# Substitutions in a nanobody directed at an actinomycete polyketide cyclase

The target is a polyketide cyclase from Actinomycetes, possibly a single domain of it: MSMTVESITVERRVQSDRGTVWRTMSDLDRWAELVPTVTEISRIDGTGPITVGSRFRVRQPGLMAATYEITDWRPEEGFTWVARSAGVRTRADHWLRSDGAAVRLRLGIEWTGAGSRLVRLLYGRRTRRYLEQEAAAFARLAERPDGER

The starting binder is a nanobody, numbered sequentially along its chain: QVQLVESGGGSVQAGGSLRLSCAASGSTLSNSAVGWFRQAPGKEREGVAALLGSSGRTYYADSVKGRFTVSLDNAKNTVYLQMNSLKPEDTALYYCAARFSERGSSGPKDDIVYWGQGTQVTVSA

This is the structural model for those sequences.
């Protein structure tokens, strides 16, 4: 039986360096403060540095609450985390690459499983909007002068 | 206020048929994405079938293709799931869910997903 895959990707050019964008984006414990589409995020696996296997409960308006597990963590390059809900595996990608003096930020969501088309159909518009808002938030934070504004 | 109410569940022998209904109030299914999910005891909820109200485009899980048909009655604002050639593994609590597009002239609006409370389908061997 073939596995159904659905995906959404947004990209944004950020007028900053990879280190600054990474520090903003990787500050996961503060996402409820930093990202307007996240109302709650909390670490559930314990304390200490974020690594592969770290788990976070995330709540976003109008989406199903999810527990994400870090599956790839590469400072200044990006990270990936994965959640399972409704018989669907959700992978969220957060990748950075240099683009001259700027950074290209790529955010992606991939749904895998029998219900992925239905989840994309029901939640896809909101998910794309949230990815765009998330990218804009990281860009705004990384582009501001430190301690200013 | 938007509500979705499922009906049409029941018990049937393998090989039989049932038609589930999902009646919507408070918003119009013709400009929605609507789908059916199911959850068997001890299993995760899974998607079964979906319909885009604006285009009539449909989607089916591989396990139900050829046996299940989703359709929309605009006059009754009701989506149906016709289930034929039922198997014991189709036994589950069936839910409808819908995402409605807001009909506004200004700016983007949140697309909220609403869920019904479910209707039980039991298929005996």
């Amino acid at each position: 039986m073939s596995m159904t895959v659905e995906s959404i990707t947004v990209e944004r050019r950020v007028q900053s360096d990879r280190g600054t964008v990474w520090r903003t984006m990787s500050d996961l414990d503060r996402w409820a403060e930093l990202v307007p589409t996240v109302t709650e995020i909390s670490r559930i696996d314990g304390t200490g540095p974020i690594t592969v296997g770290s788990r976070f409960r995330v709540r976003q308006p109008g989406l199903m609450a999810a527990t994400y597990e870090i599956t790839d963590w590469r400072p200044e390059e990006g990270f990936t985390w994965v959640a399972r809900s409704a018989g669907v595996r959700t992978r969220a990608d957060h990748w950075l690459r240099s683009d001259g003096a700027a950074v290209r930020l790529r955010l992606g969501i991939e749904w895998t499983g029998a219900g992925s088309r239905l989840v994309r159909l029901l939640y896809g518009r909101r998910t794309r909007r949230y990815l765009e808002q998330e990218a804009a938030a990281f860009a705004r934070l990384a582009e501001r002068p430190d301690g200013e504004r | 206020q938007v509500q979705l109410v499922e009906s049409g569940g029941g018990s049937v022998q393998a090989g039989g048929s049932l038609r589930l209904s999902c009646a919507a109030s408070g918003s119009t299914l013709s400009n929605s994405a609507v789908g059916w999910f199911r959850q068997a005891p001890g299993k995760e909820r899974e998607g079964v079938a979906a319909l885009l109200g604006s285009s009539g485009r449909t989607y089916y899980a591989d396990s139900v293709k050829g046996r299940f048909t989703v359709s929309l009655d605009n006059a009754k604002n009701t989506v149906y799931l016709q289930m034929n050639s039922l198997k014991p593994e189709d036994t589950a609590l069936y839910y409808c869910a819908a995402r409605f597009s807001e009909r506004g002239s200004s700016g983007p609006k949140d697309d909220i997903v609403y869920w019904g409370q479910g209707t039980q389908v039991t298929v005996s061997a």

The site is mainly helical. Target residues L118, L121, L122 and Y123 offer a largely hydrophobic surface, flanked by the arginines R117, R125, R126 and R129. The nanobody approaches with its CDRs and part of its framework, which also reaches target R84 and G87. All structures and binding changes described here are computed, and none has been confirmed by measurement.

## 1. A50->P and D111->N

Per the model, A50->P with D111->N probably impairs recognition of the target. In the parent sequence, A50 of CDR2 rests against target L118, while D111 of CDR3 lies along target R125, hydrogen-bonds through its backbone to R126 and forms a salt bridge with R129. Asparagine lacks the charge for that bridge, and proline may distort CDR2. The candidate has no reliable pose, so either could be responsible.

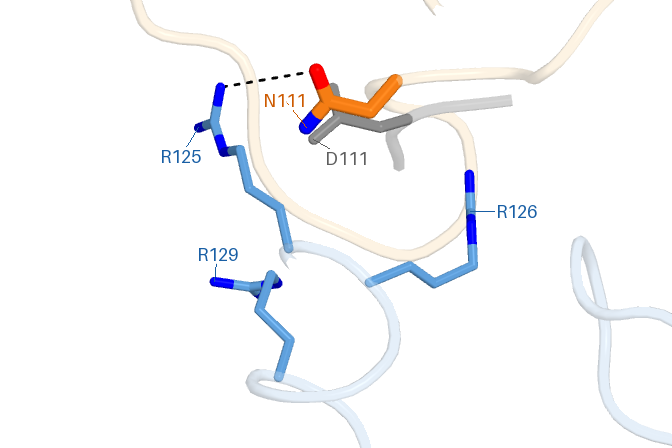
D111->N beside target R125, R126 and R129, with the old side chain gray, the new one orange and target residues blue. The close-ups each come from a single predicted structure, whose polar contacts are dashed; the text counts only contacts that most of the models share.

## 2. D111->P and V113->L

Once D111->P and V113->L are made, the binder is expected to grip the target far more loosely than the parent sequence does. No dependable complex emerges. Proline removes D111's charge and constrains its backbone. Leucine preserves the hydrophobic character of V113, also in CDR3, but may fit less neatly against target L122 and Y123.

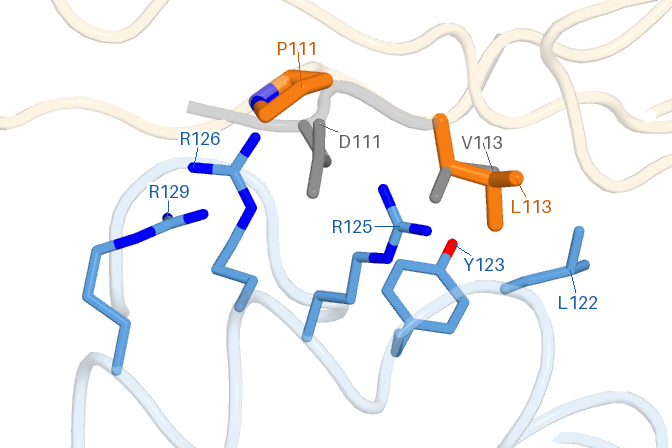
D111->P and V113->L laid onto the parent's pose, with target L122, Y123, R125, R126 and R129.

## 3. L52->I and V113->W

With L52->I and V113->W, the modelled binder appears to bind much less tightly. L52 of CDR2 normally touches target L121, and isoleucine moves its branch point nearer the backbone. Tryptophan is far bulkier than valine and could crowd target L122 and Y123, although the uncertain pose leaves this an inference.

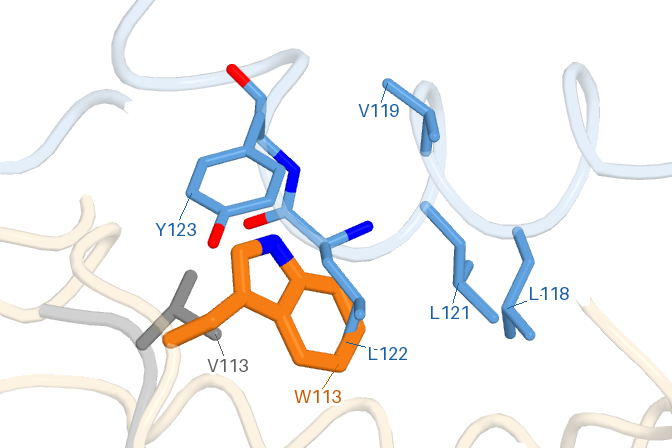
V113->W overlaid on the parent's pose, near target L118, V119, L121, L122 and Y123.

## 4. L52->V and R99->Y

L52->V with R99->Y is predicted to impair binding severely. R99 of CDR3 hydrogen-bonds to the backbone of target L121 and L122 and lies against L122 and R125. Tyrosine removes a positive charge close to target R125, but probably cannot reproduce those bonds. Valine also shortens the side chain facing target L121. The model cannot place this candidate with confidence.

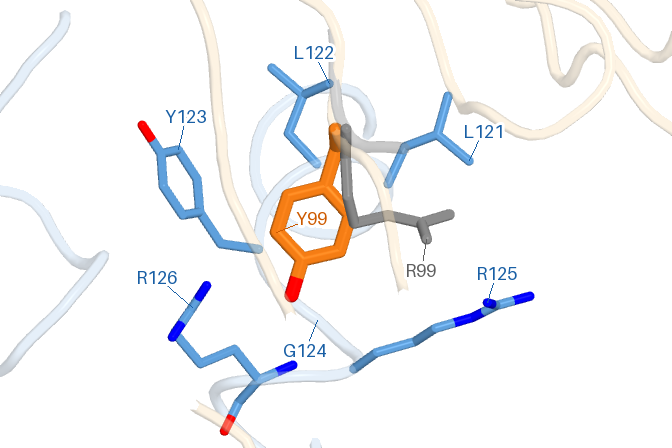
R99->Y superimposed on the parent's pose, beside target L121 through R126.

## 5. A98->Y and D111->Y

The candidate carrying A98->Y and D111->Y is predicted to lose much of its affinity. A98 of CDR3 only grazes target L122, and there may be little room for a ring. Tyrosine at binder position 111 gives up the charge pairing with target R129. Without a trustworthy pose, the two effects cannot be separated.

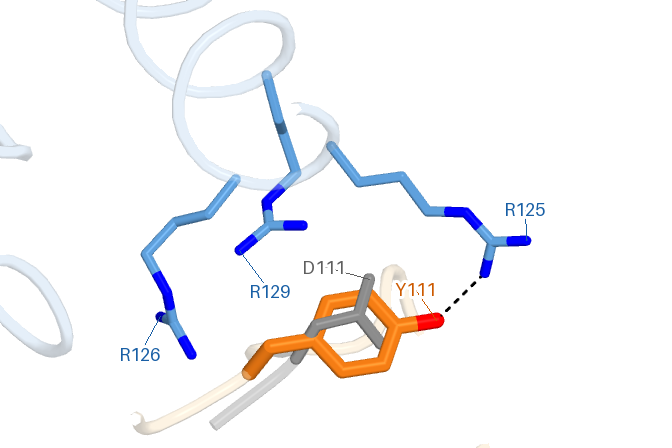
D111->Y with target R125, R126 and R129.

## 6. K109->Y and V113->G

Per the model, K109->Y with V113->G probably weakens recognition greatly, and the binding mode becomes uncertain. K109 of CDR3 has no lasting contact with the target, whereas glycine strips away the valine side chain that meets target L122 and Y123. That loss is the more obvious explanation, though a change in loop shape from either substitution remains possible.

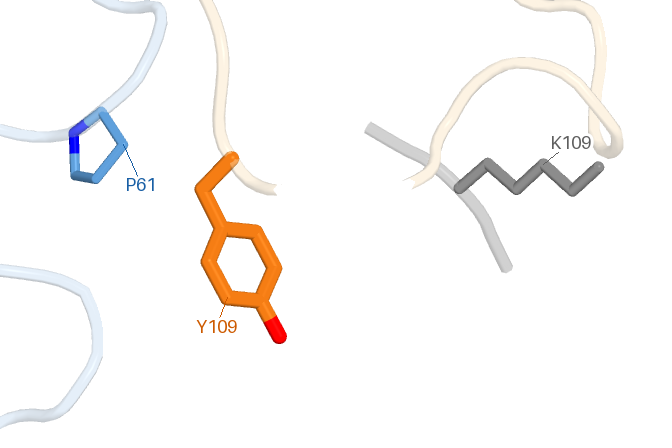
K109->Y laid onto the parent's pose, with target P61.

## 7. A33->P and S101->D

Once A33->P and S101->D are made, the binder is expected to grip the target more tightly. Proline in CDR1 keeps alanine's contact with target L121. In CDR3, serine's hydrogen bond to target R125 becomes a salt bridge from aspartate, and elsewhere binder Y59 gains a hydrogen bond to the backbone of target A114. Charge pairing is a plausible source of the gain, but proline may contribute by stiffening its loop. This candidate becomes the parent sequence.

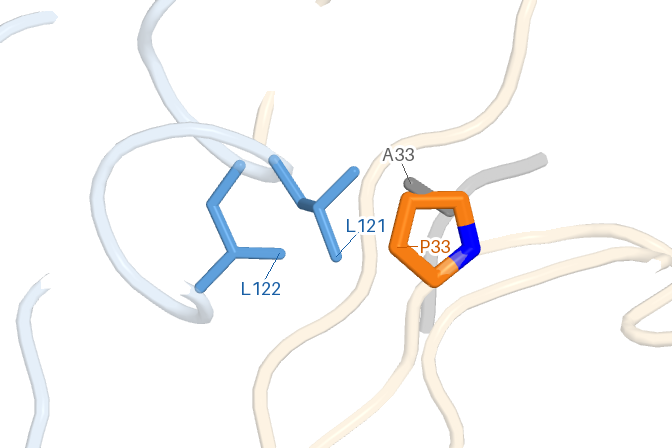
A33->P next to target L121 and L122.

## 8. R99->K and V113->P

With R99->K and V113->P, predicted binding is far weaker and no convincing pose is found. Lysine retains the positive charge near target R125 but lacks arginine's guanidinium group, and so may miss the backbone of L121. Proline could bend the end of CDR3 away from target L122 and Y123.

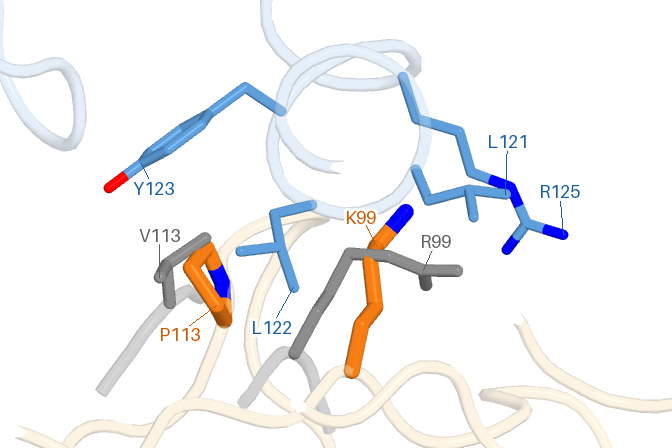
R99->K and V113->P with target L121, L122, Y123 and R125.

## 9. G35->M and D111->W

G35->M with D111->W is computed to impair binding heavily. G35 of CDR1 sits at the edge of contact with target L118, where methionine may be too large. D111 hydrogen-bonds through its backbone to target R126, and tryptophan would put a bulky, neutral ring among the arginines. The complex is too uncertain to show either effect directly.

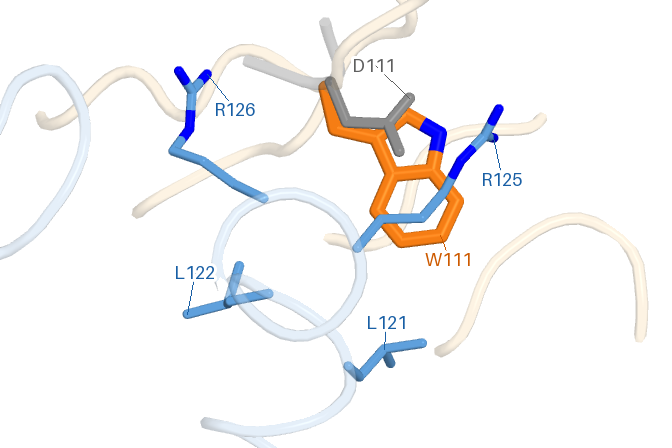
D111->W near target L121, L122, R125 and R126.

## 10. L52->D and E102->V

The candidate with L52->D and E102->V is predicted to gain affinity. Aspartate touches target L121 as leucine did, position 102 of CDR3 has no persistent target contact before or after, and binder Y59 loses its hydrogen bond to target A114. These contacts do not explain the gain. They do suggest that position 52 need not be hydrophobic. Both substitutions pass into the parent sequence.

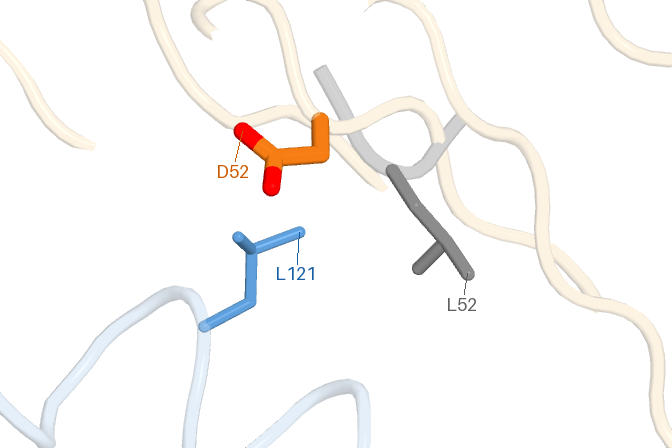
L52->D beside target L121.

## 11. Y59->G and R99->N

Per the model, Y59->G with R99->N probably damages recognition severely, leaving the pose unresolved. Glycine removes the CDR2 ring that lies against target R117. Asparagine can donate hydrogen bonds, but is probably too short to reach the backbone of target L121 and cover L122 as R99 does.

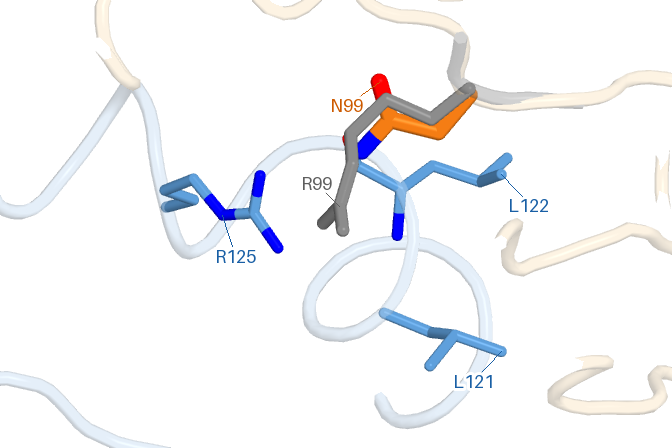
R99->N overlaid on the parent's pose, with target L121, L122 and R125.

## 12. A97->P and D110->Y

Once A97->P and D110->Y are made, the binder is expected to hold the target more loosely. At the base of CDR3, proline makes fuller contact with target L122 than alanine did. Tyrosine, however, replaces D110's salt bridges to target R126 and R129 with no sustained contact, and binder D111 also loses the salt bridge it has formed with R126. The electrostatic loss seems to outweigh the added packing.

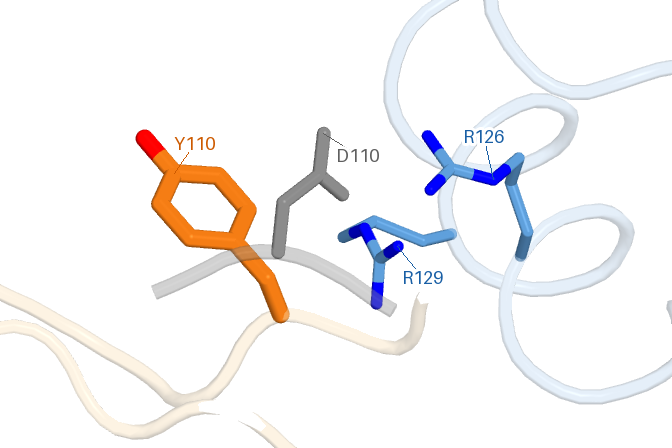
D110->Y with target R126 and R129.

## 13. A97->Y and I112->D

With A97->Y and I112->D, the binder appears much weaker in the model, which finds no credible placement for it. Both CDR3 residues are marginal contacts in the parent sequence, A97 with target L122 and I112 with target R126. Tyrosine may overfill the space near L122. Aspartate might seem suited to a nearby arginine, but could remove hydrophobic support for the binder's own loop.

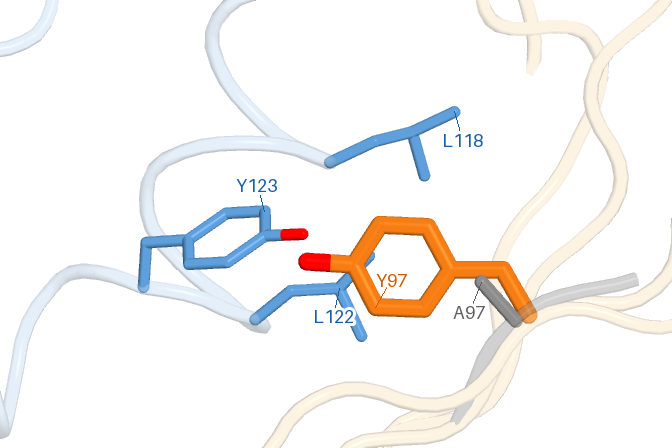
A97->Y superimposed on the parent's pose, near target L118, L122 and Y123.

## 14. P33->Y and R99->M

P33->Y with R99->M is predicted to impair binding greatly, and the pose is unreliable. Tyrosine puts a large ring where compact proline meets target L121. Methionine could imitate arginine's aliphatic contact with target L122, but cannot donate its hydrogen bond to the L121 backbone. Every replacement of R99 so far has accompanied a large predicted loss, always alongside another substitution.

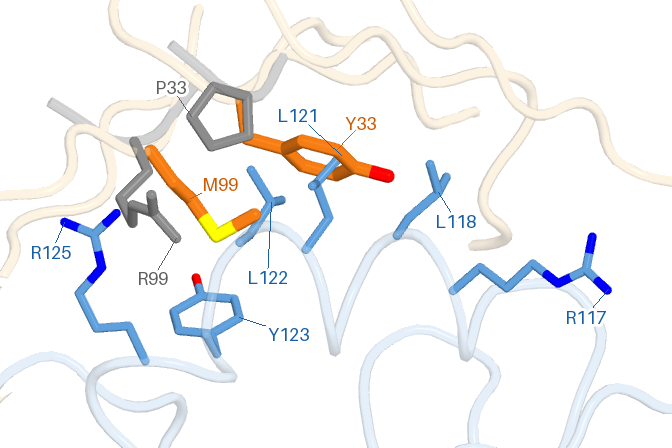
R99->M and P33->Y laid onto the parent's pose, with target R117, L118, L121, L122, Y123 and R125.

## 15. A98->F and D101->H

The candidate bearing A98->F and D101->H is predicted to lose a great deal of affinity. Phenylalanine loses even alanine's slight contact with target L122, and histidine does not maintain the salt bridge to target R125. Binder D111 switches its own salt bridge from target R126 to R125, evidently without compensating. The result fits a preference for an acid at position 101, although the ring at 98 may also disturb CDR3.

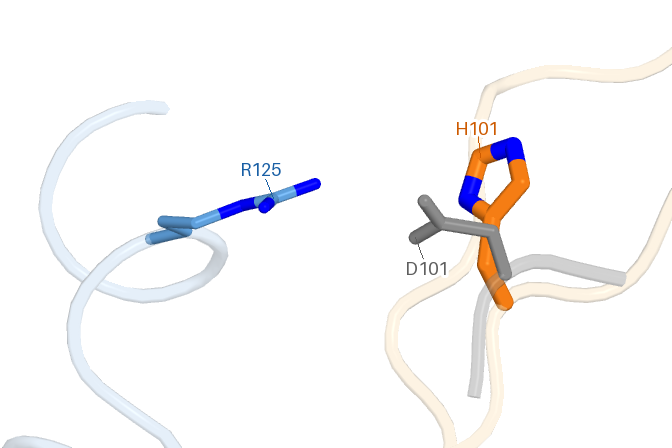
D101->H beside target R125.

## 16. D110->Y and I112->Y

Per the model, D110->Y with I112->Y probably impairs recognition. Tyrosine at 112 only brushes target R126, as isoleucine did. Tyrosine at 110 again forfeits the salt bridges to target R126 and R129, and binder D111 again loses its bridge to R126. The same losses appear in candidate 12 with a different second substitution, which points to D110->Y as their likely cause.

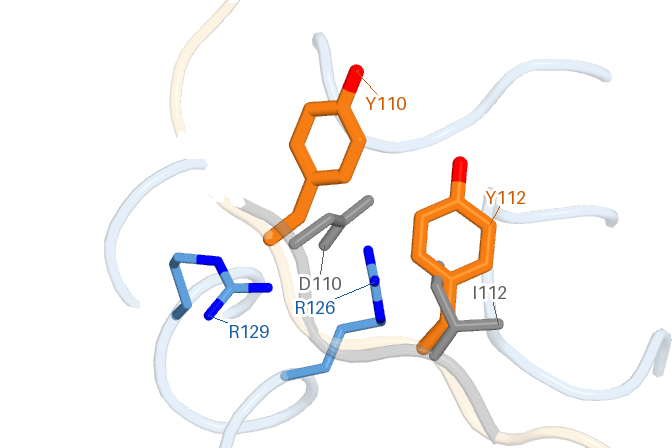
D110->Y and I112->Y with target R126 and R129.

## 17. S105->E and P108->E

Once S105->E and P108->E are made, the binder is expected to grip the target more tightly. Neither CDR3 position holds a regular target contact before or after, so direct contacts do not account for the gain. Added negative charge may suit the arginine-rich site at a distance, or removing proline may relax the loop. Both substitutions are kept.

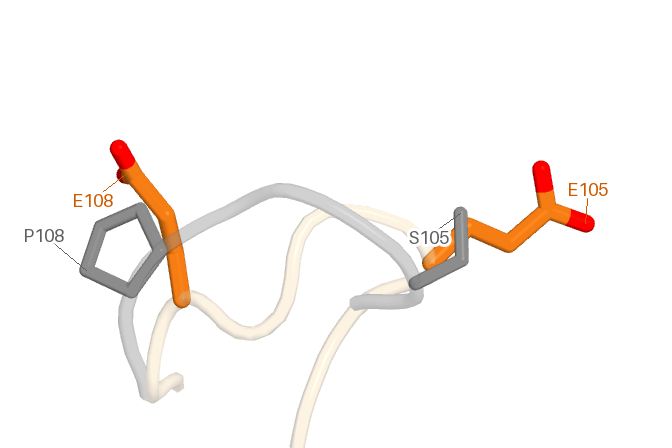
S105->E and P108->E, with no target residue close enough to be drawn.

## The resulting design

Candidate 17 is the best overall, with a confidently modelled interface and far stronger predicted binding than the starting nanobody. It carries A33->P, L52->D, S101->D, E102->V, S105->E and P108->E.

Its sequence is: QVQLVESGGGSVQAGGSLRLSCAASGSTLSNSPVGWFRQAPGKEREGVAALDGSSGRTYYADSVKGRFTVSLDNAKNTVYLQMNSLKPEDTALYYCAARFDVRGESGEKDDIVYWGQGTQVTVSA

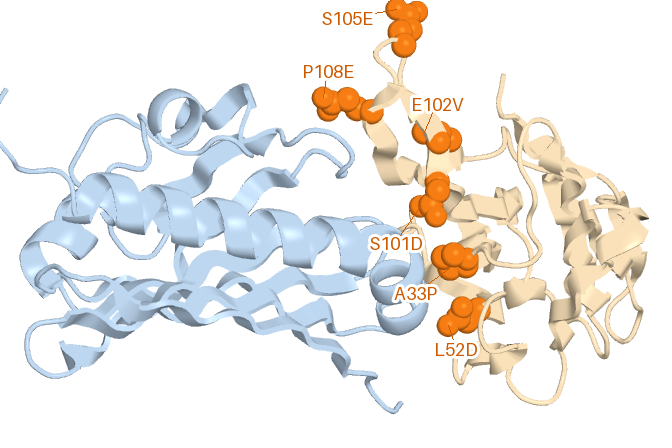
The whole final complex, with the target pale blue, the binder pale orange and the side chains that differ from the start as orange spheres.

## What the target asks of a binder

The predictions favor a closely fitted hydrophobic core bordered by acidic side chains. Because substitutions come in pairs, preferences at single positions remain inferences.

In the core, binder P33, A50 and V113 offer compact side chains to target L121, L118 and L122/Y123, respectively. Binder F37 covers target L118, V119 and L122, Y59 lies against R117 and L121, and W115 hydrogen-bonds to Y123. Position 52 accepts aspartate beside target L121. Arginine is favored at binder position 99, where it reaches the target L121 backbone despite the like charge of R125.

At the border, the predictions favor aspartate at binder position 101 for target R125, and at 110 and 111 for R126 and R129. Extra acids at 105 and 108 are favored as a pair, without direct contact. Framework E44 and R45, which are never varied, pair with target R84 and the G87 backbone.

The changes to avoid, on these predictions, are neutralizing the aspartates at 101, 110 and 111, replacing R99 or V113, and introducing bulky side chains at the small positions 33, 35, 97 and 98.